The target is aspartate dehydrogenase from Eubacteriales, possibly a single domain of it: MFQIFKKVQRKPETQNYDPANQKPILRCSICTGEQVAGFKDLHTGKFTDIMLIKDEKDLAAFKKQYGVTEITKEF

The starting binder is a nanobody of 117 residues: EVQLVESGGGLVQPGRSLTLSCAASGSDASINEMGWYRQAPGKQRELVAAIVDSATGYADSVKGRFTISRDNAKNSIYLQMNSLRPEDTALYYCARLNEFNLKPEYWGQGTQVTVSS

The two are predicted to dock like this:
Amino acid sequence: MFQIFKKVQRKPETQNYDPANQKPILRCSICTGEQVAGFKDLHTGKFTDIMLIKDEKDLAAFKKQYGVTEITKEF
Amino acid sequence: EVQLVESGGGLVQPGRSLTLSCAASGSDASINEMGWYRQAPGKQRELVAAIVDSATGYADSVKGRFTISRDNAKNSIYLQMNSLRPEDTALYYCARLNEFNLKPEYWGQGTQVTVSS
Repeated sequence: MFQIFKKVQRKPETQNYDPANQKPILRCSICTGEQVAGFKDLHTGKFTDIMLIKDEKDLAAFKKQYGVTEITKEF
Repeated sequence: EVQLVESGGGLVQPGRSLTLSCAASGSDASINEMGWYRQAPGKQRELVAAIVDSATGYADSVKGRFTISRDNAKNSIYLQMNSLRPEDTALYYCARLNEFNLKPEYWGQGTQVTVSS
């Protein structure tokens, strides 16, 4: 039964990101004050916006889901 | 709570420079998320510059001329204003911003900057 394999897998709650090529960023809007967690490609500088952060629970959930320990704020 | 006290305003000629200071004190006087706002007569208060941790951001009208900075030892932030113009004339306010939505939560009383010949 494939459900057992999901449990084995106690499947990591984390999704992969590539720390060699991506940096976790909390992108802040000076105009609206909104903060979006996501990843910056270290080669191209492009951002991938993942999750709107409205409070500490949102930030903690993002960190847990992606295995992020430190996140840098940028404008 | 936090108290914010601005200083450094004054009357200056166009093209000159001025530095504003904002000292934070109180039981919760964190300055990690701070902004400078200004309000000209008859206009709404507008964000001029913000500092969030090590990141800084500026309104388009002041980018390249104004610089926000933080001195943790003095628990203060600053606004260096270069190449001042008459349209920079306003009451300037320091504010502490909410960590997650960057909306001002605490305000200083303001310091007047007047740029005039």

Both chains are numbered sequentially, without an antibody numbering scheme. All structures here are predicted, and every shift in binding is computed from them rather than measured.

The site combines nonpolar and charged surfaces. The target's F75 lies against A50, V52 and A55 of the binder's CDR2, and its I30 meets framework residue L47. Its K73 forms a salt bridge with E33 of CDR1. In CDR3, E99 and F100 make backbone hydrogen bonds to the target's strand residue Q35. The F100 ring rests on the target's K54, D55 and E56, while binder L102 covers target C28 and G33. The starting design is the initial reference, and any variant that improves on the reference replaces it.

Trial 1 makes the changes E33->D/V52->A. Binder E33 pairs with the target's K73, and V52 touches both that lysine and F75. The variant is predicted to bind more avidly than the reference, and both changes carry forward. D33 keeps the salt bridge, while A52 retains only F75. Binder A55 now reaches K73, and L102 adds the target's Q35 and F75. Shorter side chains may let the neighbouring loops settle closer, though neither change can be credited alone.

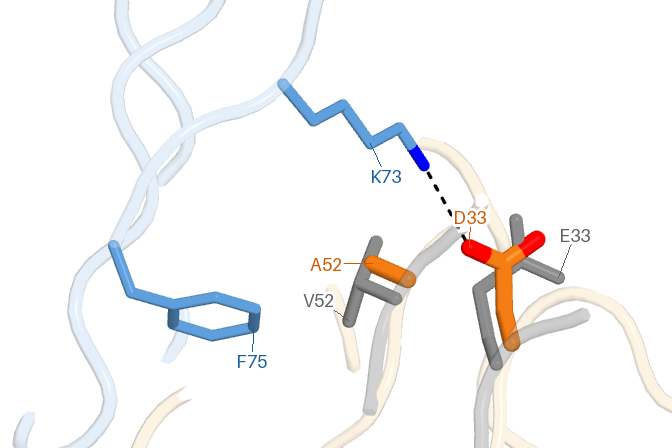
E33->D/V52->A beside target K73 and F75, with old side chains in gray, new ones in orange and target residues in blue. Dashes in these pictures mark polar contacts in a single prediction; some don't hold up in repeat predictions, and the text doesn't count them.

Trial 2 introduces A52->W/L102->N, where the alanine touches target F75 and the leucine touches target G33, Q35 and F75. Predicted affinity falls sharply. No reliable pose emerges, so the new contacts are unknown. Tryptophan may crowd F75, and asparagine would bring a polar amide against the same ring.

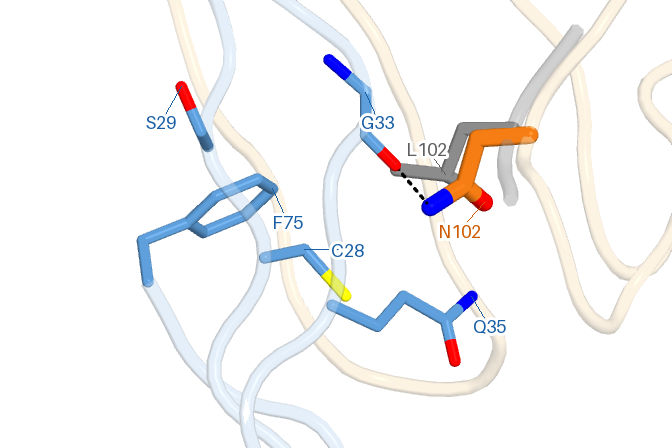
L102->N with target C28, S29, G33, Q35 and F75.

Trial 3 alters CDR3 with E99->T/F100->R. Both original residues make backbone hydrogen bonds to target Q35, E99 also to K73, and the F100 ring lies on target D55, E56 and L59. Carrying these changes, the binder is expected to be severely impaired in binding. The backbone bonds survive, T99 adds a hydrogen bond to K73, and binder D53 forms a salt bridge with it. R100 gains a hydrogen bond to Q35 and a salt bridge with E56, but leaves L59 and puts positive charge near K73. Binder L102 also loses Q35. The added polar contacts apparently fail to repay the lost packing and the repulsion.

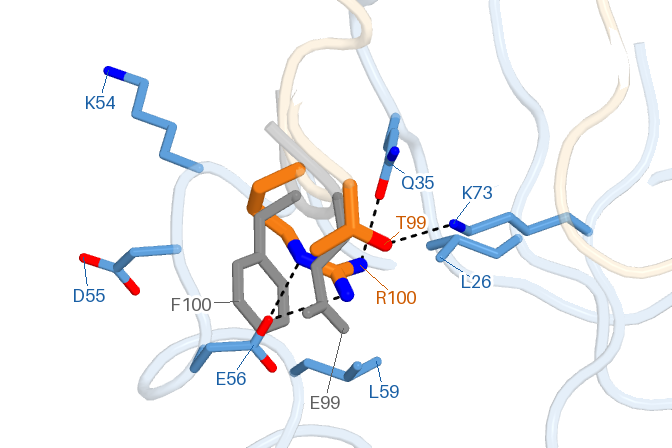
E99->T/F100->R among target L26, Q35, K54, D55, E56, L59 and K73.

Trial 4, F100->N/L102->K, replaces the ring on target D55, E56 and L59 and the leucine on target G33, Q35 and F75. For predicted binding, the pair is strongly detrimental. The variant cannot be placed with confidence. Both changes exchange nonpolar surface for groups that are costly to remove from water, which may account for the loss.

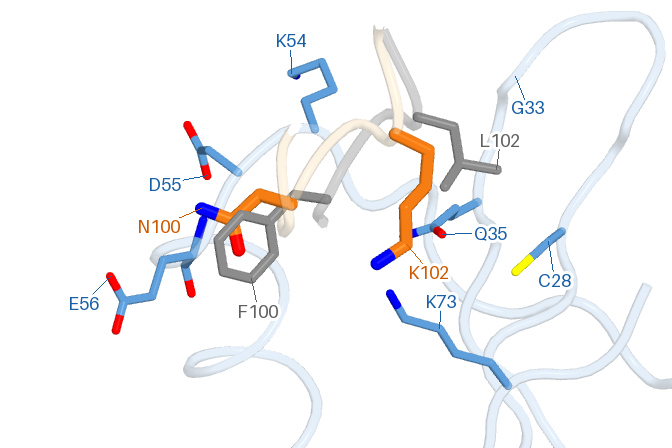
F100->N/L102->K laid onto the reference pose, near target G33, Q35, D55, E56 and K73.

Trial 5 tries F100->D/L102->I at the same positions, facing the target's E56 and F75 respectively. This variant is expected to bind far less avidly than the reference, and its pose is uncertain. Isoleucine stays hydrophobic but branches closer to the backbone. Aspartate removes the ring and would set a negative charge beside the target's acidic D55 and E56, a plausible penalty.

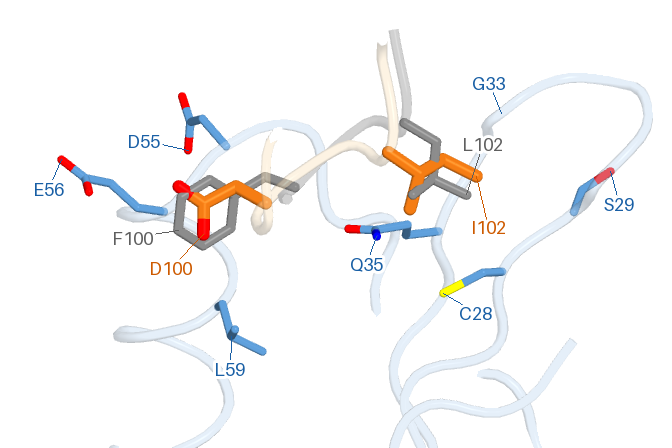
F100->D/L102->I with target C28, G33, Q35, D55, E56 and L59.

Trial 6 is T56->Q/L102->D. T56 in CDR2 only grazes the target's F75, whereas L102 rests against it and target G33 and Q35. Computed affinity drops steeply, and no dependable complex is found. Burying a carboxylate beside an aromatic ring would be expensive, although the longer glutamine may contribute too.

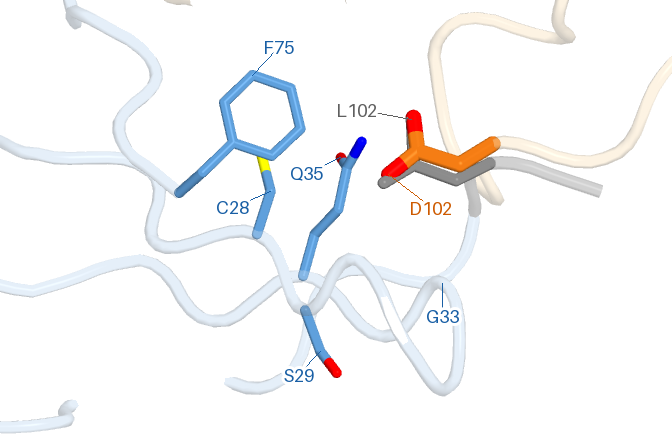
L102->D facing target C28, S29, G33, Q35 and F75.

Trial 7, Y58->R/F100->R, replaces a CDR2 tyrosine that brushes target I30 and the phenylalanine on target D55, E56 and L59. With these arginines, the binder is predicted to be greatly impaired. There is no trustworthy pose to inspect. R100 has now fared badly alongside different changes, which suggests that nearby acidic residues are not enough to make a cation suitable here.

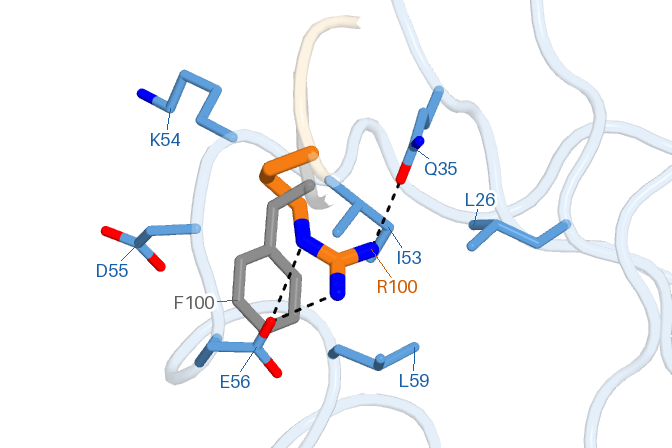
F100->R near target Q35, K54, D55, E56 and L59.

Trial 8 turns to CDR2 with A50->W/D53->Q. A50 sits against the target's F75, and D53 makes marginal contact with its K73. In terms of modelled binding, the combination is highly detrimental. The binder's placement is unresolved, but where a methyl group already reaches F75, there is probably little room for an indole.

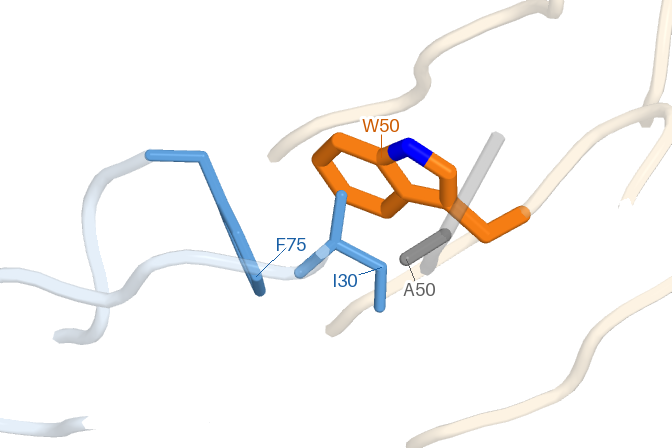
A50->W beside target I30 and F75.

Trial 9 makes A55->T/Y58->F, where the alanine contacts target K73 and F75 and the tyrosine skims target I30. The variant is predicted to bind about as well as the reference, which stays in place. T55 keeps the alanine's contacts and adds target E74, while F58 remains at the edge of I30. Position 55 seems to accept a small polar branch, and the tyrosine hydroxyl appears dispensable.

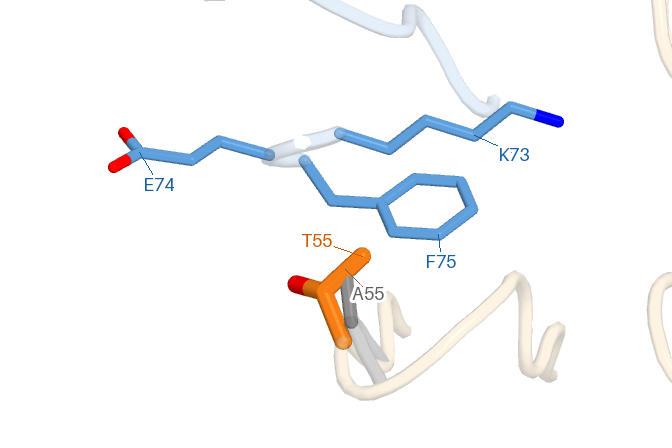
A55->T with target K73, E74 and F75.

Trial 10, F100->V/L102->M, puts different hydrophobic residues in place of the ring on target D55, E56 and L59 and the leucine on target G33, Q35 and F75. Predicted affinity decreases greatly. V100 no longer reaches L59, and M102 trades G33 for target K73. Binder A52 gains contact with K73 as A55 loses it, and E99 gives up its backbone bond to Q35. Hydrophobicity alone seems insufficient, with reach and shape also mattering.

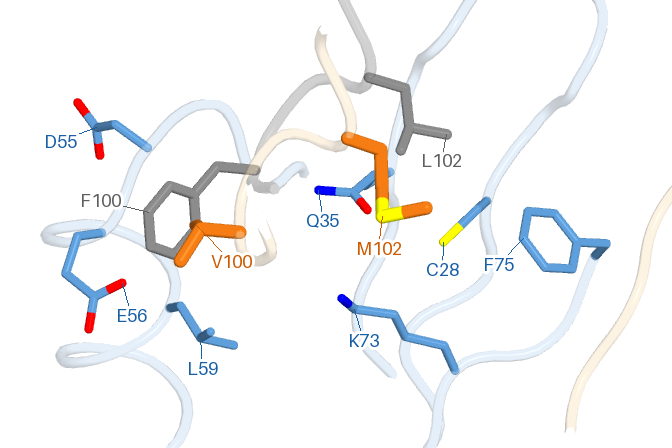
F100->V/L102->M among target Q35, D55, E56, L59, K73 and F75.

Trial 11 introduces A50->K/D53->E, at the alanine against target F75 and the aspartate just within reach of target K73. So altered, the binder is expected to be impaired in binding. The pose shifts: K50 leaves F75 to lie against target I30 and hydrogen bond to its backbone, E53 pairs with K73, and binder L102 reaches I30. In exchange, the binder's D33 loses its salt bridge, L47 loses I30 and A55 loses K73. The new interactions appear to displace a better arrangement.

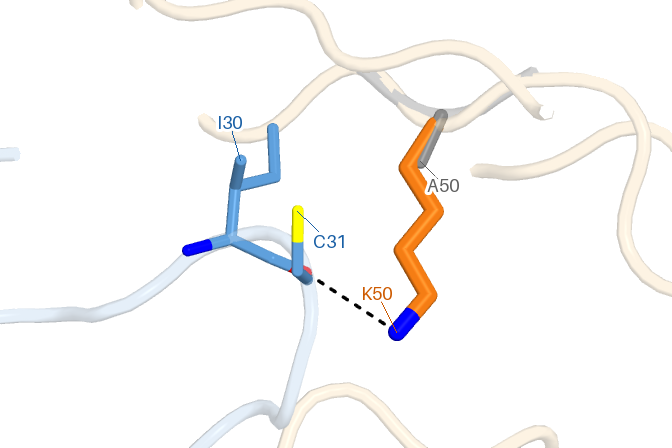
A50->K beside target I30 and C31, with the reference binder laid onto the new pose.

Trial 12 is A55->V/F100->H. The alanine touches the target's K73 and F75, and the phenylalanine its D55, E56 and L59. As far as predicted binding goes, the pair is very damaging, and no convincing pose results. Histidine is aromatic but smaller and more polar than phenylalanine. Since position 55 has tolerated threonine, which resembles valine in size, suspicion falls mainly on H100, without proof.

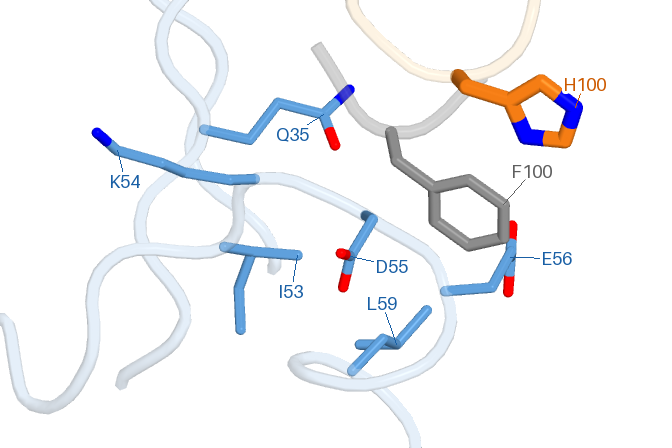
F100->H with target Q35, I53, K54, D55, E56 and L59.

Trial 13 makes A52->V/L102->G, where the alanine contacts target F75 and the leucine spans target G33, Q35 and F75. The variant is expected to bind more avidly, and it becomes the reference. V52 touches target K73 as well as F75, binder A55 loses K73, and G102 only brushes G33 and Q35. These contacts do not readily explain the gain. Glycine may let CDR3 adopt a less strained shape, and with valine at 52, at least, the leucine is unnecessary.

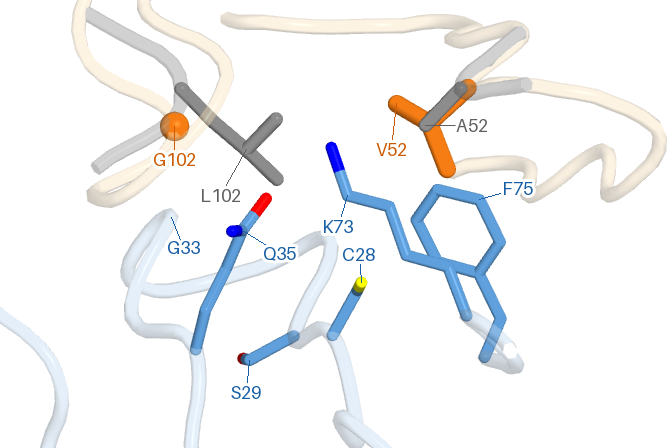
A52->V/L102->G near target C28, G33, Q35, K73 and F75.

Trial 14, D53->A/E99->Y, changes a residue that lightly touches target K73 and one with backbone bonds to target Q35 and K73. Modelled affinity falls a long way, and the complex has no reliable geometry. Both changes remove negative charge near the lysine, and the bulky tyrosine might also disturb the backbone pairing.

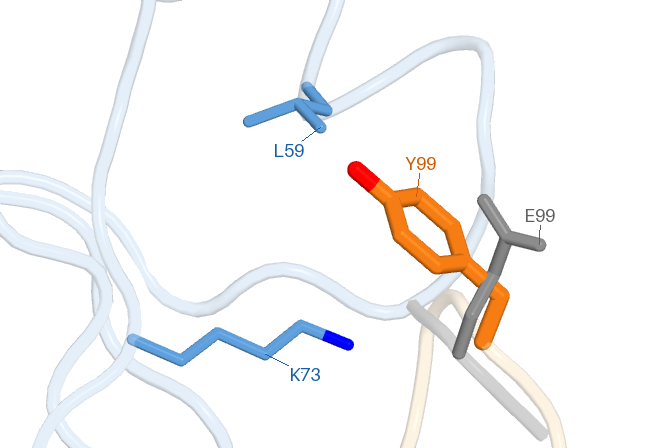
E99->Y laid onto the reference pose, with target L59 and K73.

Trial 15 enlarges CDR2 residues through V52->L/G57->A. The valine lies on target K73 and F75, and the glycine scarcely meets target I30 and F75. Carrying this pair, the binder is predicted to bind less well than the reference. L52 additionally reaches target C28, and A57 settles against I30 and F75. However, binder A50 loses F75, and F100 loses its backbone bond to target Q35. Extra bulk may wedge other parts of the interface apart.

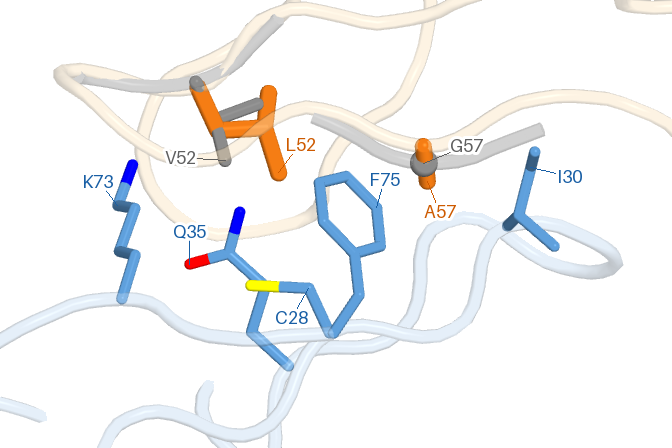
V52->L/G57->A among target C28, I30, Q35, K73 and F75.

Trial 16 introduces V52->A/N101->S. The valine contacts target K73 and F75, while N101 in CDR3 rests on target K54 and hydrogen bonds to its backbone. For predicted binding, the pair is beneficial, and both changes are kept. A52 preserves the valine's contacts, and S101 stays against K54 without the hydrogen bond. The contacts alone do not account for the improvement, though smaller side chains may fit with less strain.

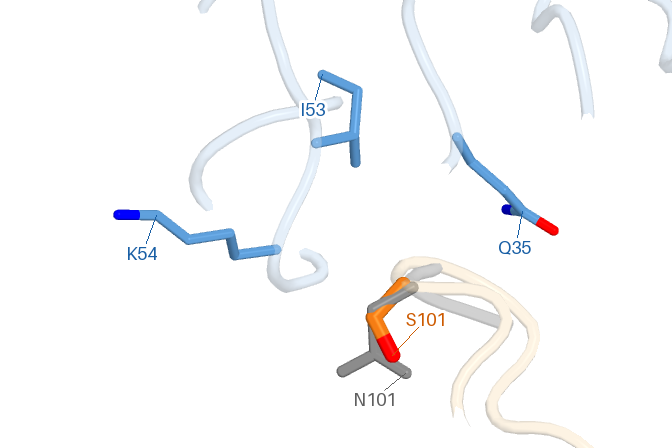
N101->S beside target Q35, I53 and K54.

The best design overall is that of trial 16. It differs from the start by E33->D/V52->A/N101->S/L102->G, has a confidently modelled interface, and is predicted to bind far better than the starting nanobody. Its sequence is: EVQLVESGGGLVQPGRSLTLSCAASGSDASINDMGWYRQAPGKQRELVAAIADSATGYADSVKGRFTISRDNAKNSIYLQMNSLRPEDTALYYCARLNEFSGKPEYWGQGTQVTVSS

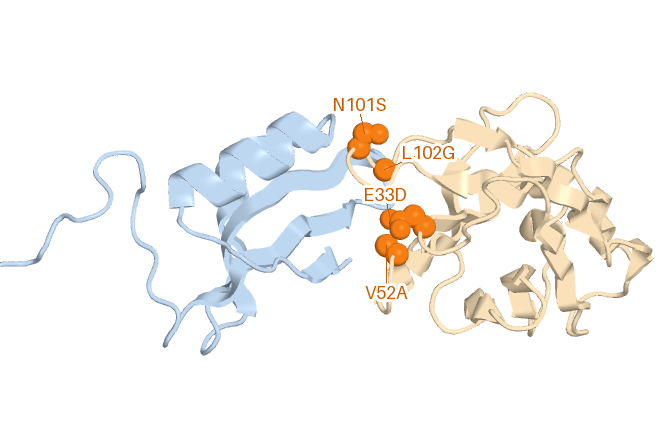
The whole final complex, with the target in pale blue, the binder in pale orange and the side chains that differ from the start as orange spheres.

The predictions favor a binder that surrounds the target's F75 with small side chains: alanine at 50, alanine or valine at 52, and alanine or threonine at 55. They favor keeping an acidic residue at 33 against target K73 and leucine at 47 against target I30. In CDR3, the preferred design holds target Q35 through the backbones of E99 and F100, lays the phenylalanine across target D55, E56 and L59, and hydrogen bonds from K103 to the backbone of target T32. Between these, serine at 101 and glycine at 102 keep the loop compact.

Because changes always come in pairs, preferences at single positions remain inferences. The most consistent is to keep the binder's F100, since every variant lacking it is predicted to bind much more weakly. The predictions also discourage large residues at 50 and 52, polar or charged side chains at 102, and removal of the glutamate at 99. At this site, an added contact seems worth little when it disturbs the existing packing or backbone pairing.